# Designing a minibinder against a Mycoplasmatota mobile element protein

## The chemical problem

How can a binder cover greasy side chains that lie among positive charges? This helical site on a mobile element protein from Mycoplasmatota posed that problem, mixing phenylalanines and tyrosines with many lysines. Aromatic rings generally favor burial, whereas lysine tips need water or a polar partner.

Target sequence: MIKLVTLSAKNDRHTLSINNFKINLNLSDSWTKIDNFGICSYKNVLCNFEKGNKQYFLIFDSLFIQSNKNEINLFYREKVHTYVQDDKNKKGVKVLDKKYKEMNKELFKVSFNSLFNNKLVAKKEELKWEIFKLKAQVYFSLFENEEVWN

Starting binder, 92 residues in three helices: SKKEKEIEKLVEEAVKEFDELYEKLMKEIERRKKEGLTKENKKKILKKADEFIDKAFEIRDKLEEEIIKRFGPENAFQVIDAFFDAQGGKID

The two are predicted to dock like this:
Amino acid sequence: MIKLVTLSAKNDRHTLSINNFKINLNLSDSWTKIDNFGICSYKNVLCNFEKGNKQYFLIFDSLFIQSNKNEINLFYREKVHTYVQDDKNKKGVKVLDKKYKEMNKELFKVSFNSLFNNKLVAKKEELKWEIFKLKAQVYFSLFENEEVWN
Amino acid sequence: SKKEKEIEKLVEEAVKEFDELYEKLMKEIERRKKEGLTKENKKKILKKADEFIDKAFEIRDKLEEEIIKRFGPENAFQVIDAFFDAQGGKID
């Protein structure tokens, strides 16, 4: 049992009792368990943990993690995106996959246009963040859900 | 596993086709840069980039179709993900 504290730069705070906090940077089948004392930061990260008998997922565009044996503190800039897994919702995953493909094509277009317009660098980074969220959702069958806070 | 190696091989073949198209595009961009980056030459470069993007996504669609045919639709995301991971940084 681990105390999870989430705190945004805008002072939104949550405190939860959880198990098995782990992160995924490359959105693969390989997860990194956070169970040692440490401080780390990540850009674009998927988190997973158990609360009660349910699995919950968080996705952050920028995350600072401070951990010890009994407590994990997550510091982030804005609202956290919260999800549950639903492997049976094949239609929902197909919709997400279509959006993922469309955004990747847009990223390619913006990348080429940025050769001549450096104002598009911010747009390119925004697309990369949206694509990360969609990739995580498609690969792990994740759907937005705020119940984790209840 | 044998399936994962076959998918990887198919992705490598698609990446090779992509690289050939990308190299051709970059050579044309460099040639037009040496001619001068007039408004017209920039427009022509972007038009060629759009054509490249269309062809690149045809490669992706063909690869996805082959994976679905050989291994079923449940493996299609693995193909798309591997293609984008391999190619996503090259255009920067």

All structures and binding effects here were computed, not measured, and may be mistaken. Each variant was built on, and compared with, the best design so far.

## D81S

Binder D81, in helix 3, formed a salt bridge with target K135. In the presence of D81S, predicted binding appeared enhanced, and the substitution was kept. Serine only grazed target Y100 and K135. Burying a carboxylate costs hydration, so the bridge may have earned little in this setting.

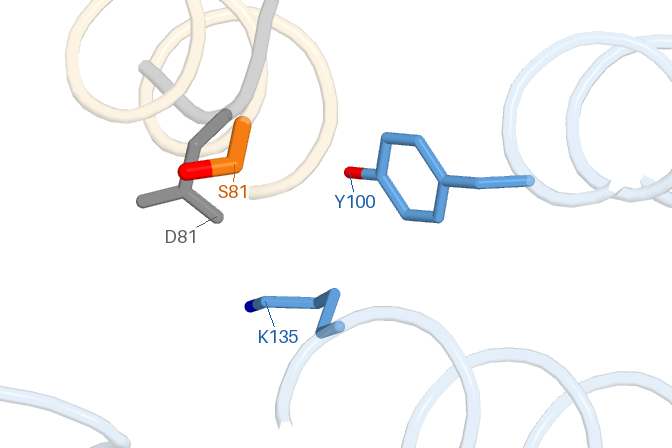
D81S beside target Y100 and K135, with the old side chain gray, the new one orange and target residues blue. The close-ups each come from a single predicted structure, whose polar contacts are dashed; the discussion ignores those that don't recur across predictions.

## I45E + D50L + F77Y

In binder helix 2, I45 touched target F116 and D50 brushed K109. In helix 3, F77 nestled among target Y100, K135, V138 and Y139. With these substitutions, the target was predicted to be held more weakly, and they were dropped. The binder shifted pose: L50 met target K109, but E45 only skimmed F112 and Y77 skimmed D87. Added polarity at two hydrophobic contacts may have been responsible.

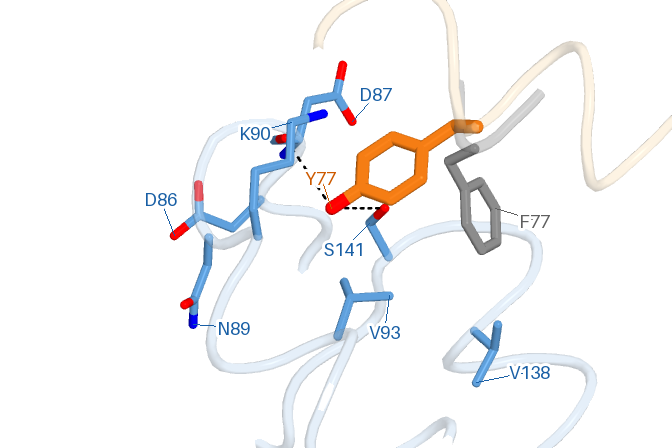
F77Y, with the old binder laid onto the new pose, near target D86, D87, N89, K90, V93, V138 and S141.

## R60A

Binder R60, in helix 2, lay against target K101, positive beside positive. The modelled interaction benefited greatly from R60A, which was carried forward. Alanine made no lasting target contact, while binder S81 settled against target Y100. Relief of charge repulsion was the likely reason.

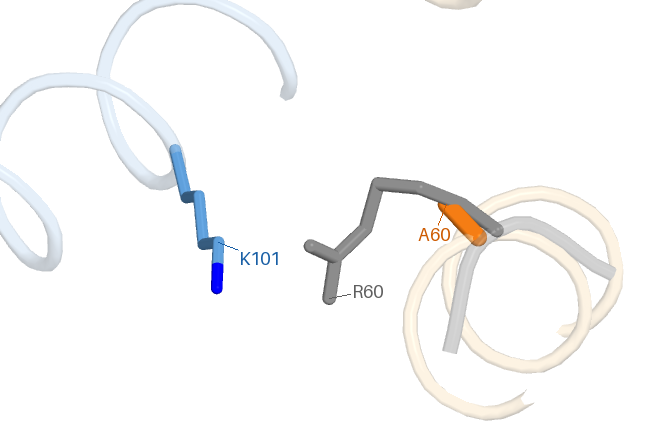
R60A beside target K101.

## F57L

Binder F57, in helix 2, rested against target N104, K105 and F108. With F57L included, the binder was expected to fall far short of the best design so far, and leucine was rejected. No reliable binding arrangement emerged. Leucine is hydrophobic too, so the ring's size and flat shape probably mattered.

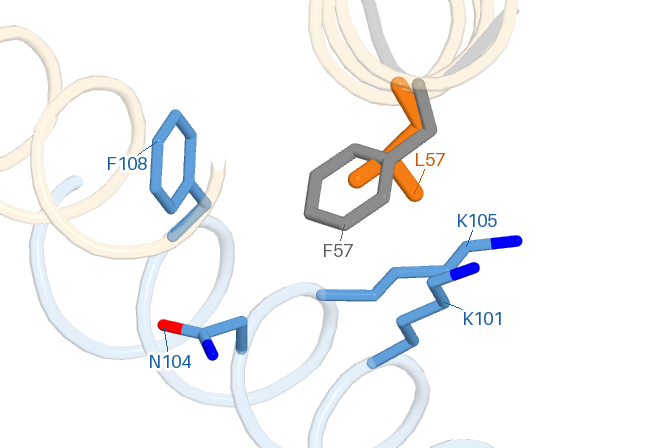
F57L with target K101, N104, K105 and F108.

## L25K + L46F + F57A

Binder L25, in helix 1, touched target F112; L46, in helix 2, touched F112, N113 and F116; and F57 reached N104, K105 and F108. In their presence, the three substitutions sharply diminished predicted binding and were discarded. Again the binder's placement was uncertain. Losing the F57 ring might have sufficed, though new charge or crowding near target F112 could have contributed.

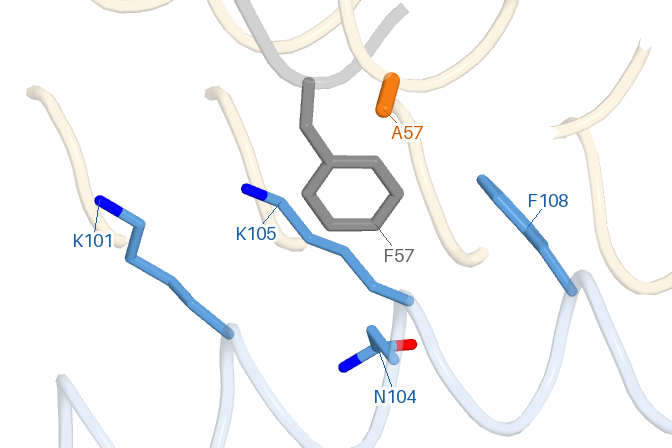
F57A with target K101, N104, K105 and F108.

## A56I + Q78P + G88Q

Binder A56, in helix 2, had no persistent target contact. In helix 3, Q78 hydrogen-bonded to target Y139 and G88 grazed F108. The computed outcome was a tighter hold on the target, and all three substitutions were adopted.

I56 stayed off the target, P78 touched Y139 without the hydrogen bond, and Q88 lay against L107 and F108 while hydrogen-bonding to S111. Binder F18 lost contact with target F108. Filling the space at 88 plausibly helped, but so might stiffer or better packed helices.

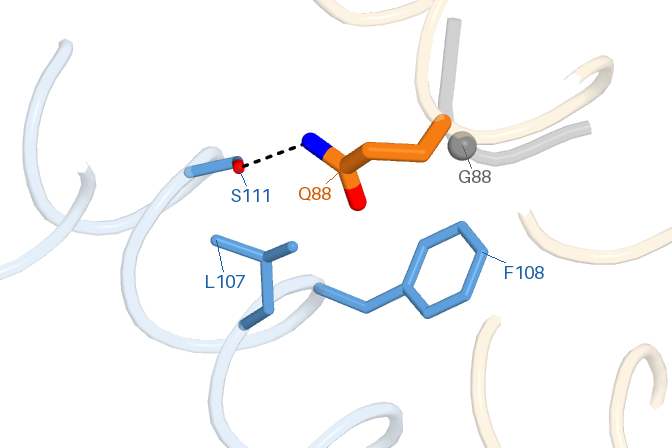
G88Q with target L107, F108 and S111.

## D92S

The binder's terminal D92 formed salt bridges with target K124 and K128. The predicted interaction was essentially unaffected by D92S, which was not retained. Serine lost both bridges, while binder I91 gained contact with target S111. Ion pairs at a flexible end may contribute little because water competes for them.

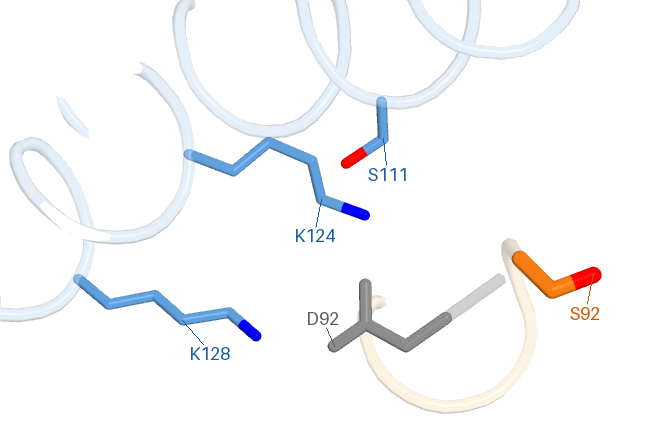
D92S with target S111, K124 and K128.

## K42I + F52N + I91S

In binder helix 2, K42 touched target F116 and F52 touched F112; in helix 3, I91 spanned F108 and F112. This variant was predicted to underperform the best design so far by a wide margin and was dropped.

I42 still met target F116, but N52 disengaged and S91 only brushed S111. Binder F18 and Q87 gained contact with target F108 as Q88 lost it. Stripping hydrophobic cover from F112 was a likely cause.

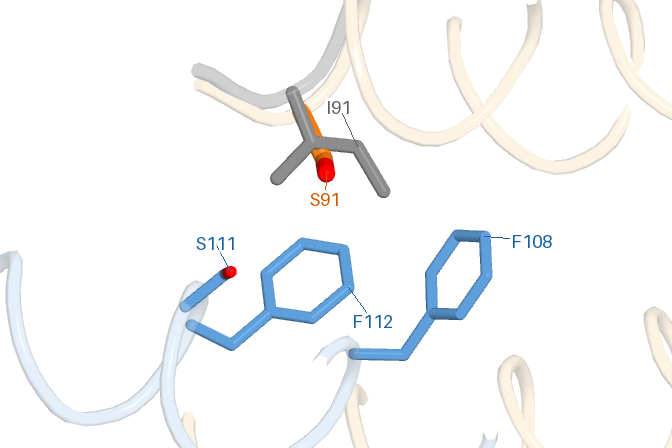
I91S with target F108, S111 and F112.

## D92E

Binder D92 still paired with target K124 and K128. In the presence of D92E, modelled binding appeared about the same, so aspartate stayed. The longer glutamate bridged only to K128, again suggesting that these terminal pairings mattered little.

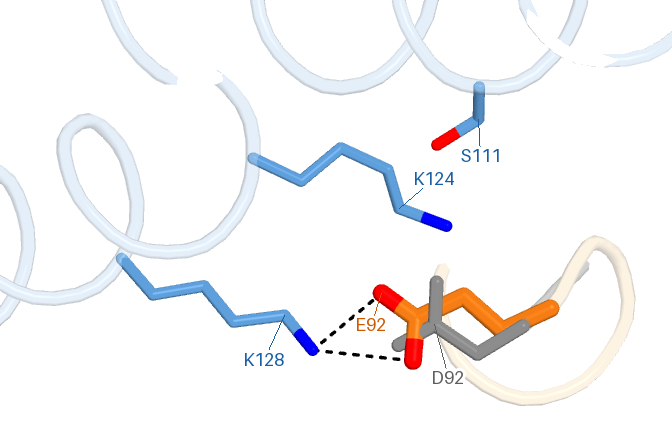
D92E with target S111, K124 and K128.

## F57T + S81Q + Q88F

Binder F57 contacted target N104, K105 and F108; S81 contacted Y100 and K135; and Q88 contacted L107, F108 and S111. With these substitutions, the predicted hold was far weaker, and none was kept.

T57 merely grazed target K105, Q81 touched only K135, and F88 reached L107, F108, S111 and K128. Binder I56 also met target F108. Given the result with F57L, the missing ring at 57 was the leading suspect.

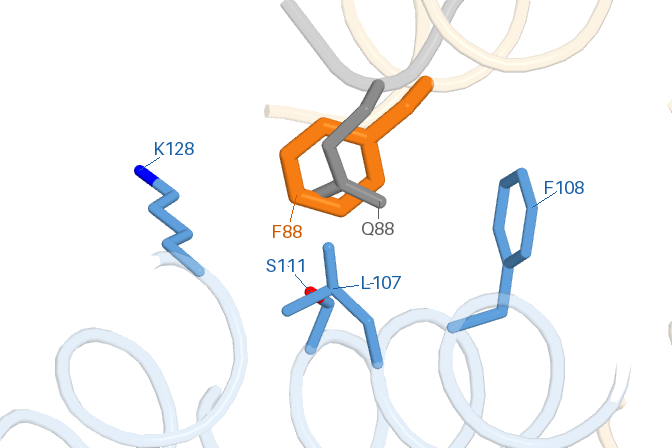
Q88F with target L107, F108, S111 and K128.

## S81D

Binder S81 sat against target Y100 and K135. The computed interaction was about unchanged on restoring aspartate, and serine remained. D81 regained its salt bridge with K135 and hydrogen-bonded to target Y139. Serine's earlier advantage thus seemed to depend on context: with binder Q78 replaced, Y139 may have been free to offset the cost of burying aspartate.

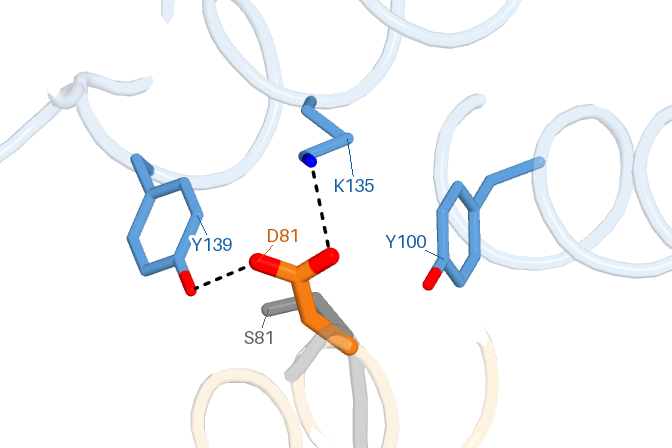
S81D with target Y100, K135 and Y139.

## A49L + F52I + F77M

Binder A49 and F52, in helix 2, both touched target F112, while F77 met Y100, K135, V138 and Y139. This combination was expected to trail the best design so far and was set aside.

L49 and M77 preserved those contacts, but I52 did not. Binder K42 and L46 left target F116, and L46 also left N113. Binder I29 gained F116, while F18 and Q87 gained F108. Reshaping the surface facing F112 may have unseated helix 2.

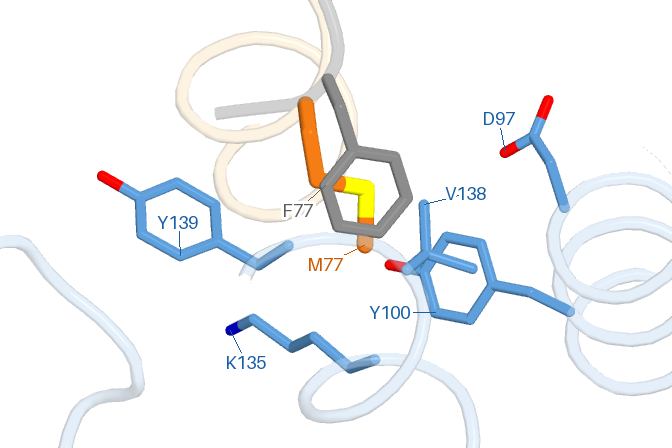
F77M with target D97, Y100, K135, V138 and Y139.

## F52W + E64I + D92M

Binder F52 touched target F112; E64, in helix 2, paired with K101 near the like-charged D97; and D92 bridged to K124 and K128. In the presence of these substitutions, predicted binding appeared greatly diminished, and they were rejected.

W52 reached target F108 and F112, while I64 only grazed K101 and M92 grazed L115. Binder I91 gained target S111, but L37 and K42 lost F116, and I53 lost F112. Since position 92 had tolerated other changes, tryptophan's bulk or the lost K101 bridge seemed likelier causes.

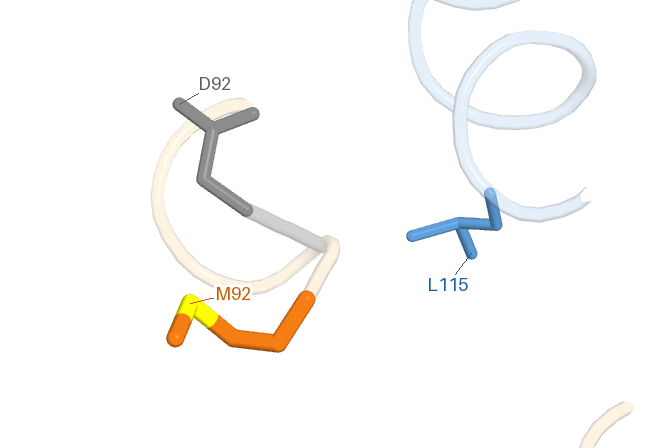
D92M near target L115, with the old binder laid onto the new pose.

## Q88F

Binder Q88 lay against target L107 and F108 and hydrogen-bonded to S111. With Q88F alone, the target was predicted to be held about equally tightly, so glutamine stayed. The ring touched all three plus target K128, while binder S81 lost target Y100. Wider contact perhaps balanced the lost hydrogen bond. This also pointed away from Q88F as the cause of the setback with F57T + S81Q + Q88F.

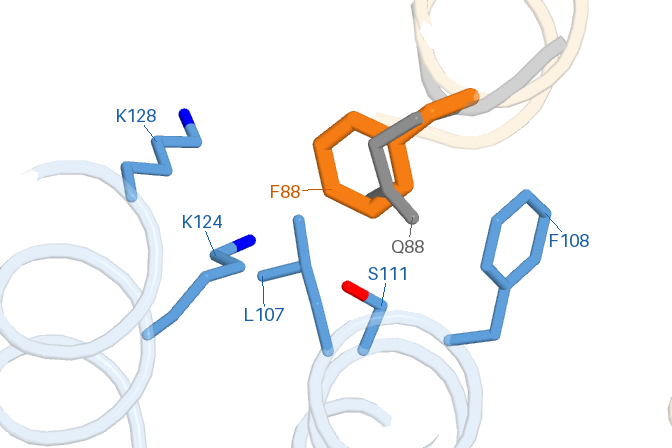
Q88F with target L107, F108, S111, K124 and K128.

## Q87V

Binder Q87, in helix 3, lightly brushed target F108. The modelled interaction was largely unaffected by Q87V, which was not adopted. Valine sat more closely against F108, and binder F57 gained target K101. These added contacts did not explain the flat result.

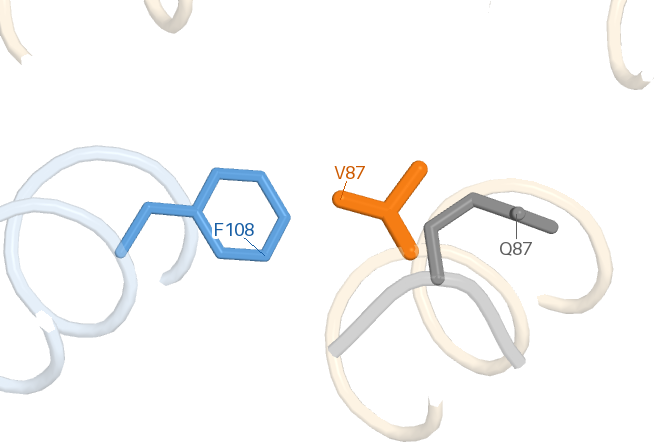
Q87V beside target F108.

## The resulting design

The best design overall carried A56I + R60A + Q78P + D81S + G88Q. It was predicted to bind far better than the starting binder, with a confidently modelled interface.

Final sequence: SKKEKEIEKLVEEAVKEFDELYEKLMKEIERRKKEGLTKENKKKILKKADEFIDKIFEIADKLEEEIIKRFGPENAFPVISAFFDAQQGKID

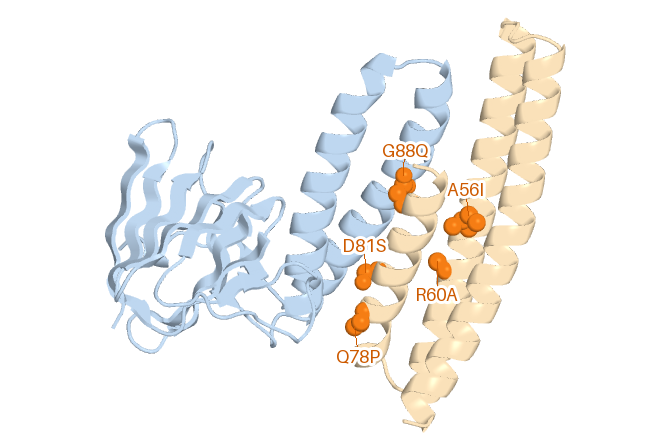
The final complex, with the target pale blue, the binder pale orange and side chains that differ from the start as orange spheres.

## What the predictions favor

The predictions favored close hydrophobic cover over target F108, F112 and F116. Phenylalanine at binder position 57 had the clearest support, as even leucine fared badly. Binder L25, I45, L46, A49, F52 and I91 appeared worth preserving, as did F77 beside target Y100 and Y139, although these were only changed in combinations.

Near target K101, the predictions favored small, neutral alanine at binder position 60 and keeping the acidic E64, though E64 was never changed alone. Position 88 accepted glutamine or phenylalanine, and 81 accepted serine or, in the later background, aspartate. Positions 87 and 92 tolerated the single substitutions tried.

The apparent hazards were a positive charge beside target K101, a smaller side chain at binder position 57, and polar or ill-fitting groups against target F112 and F116. More contacts or salt bridges did not by themselves improve predicted binding.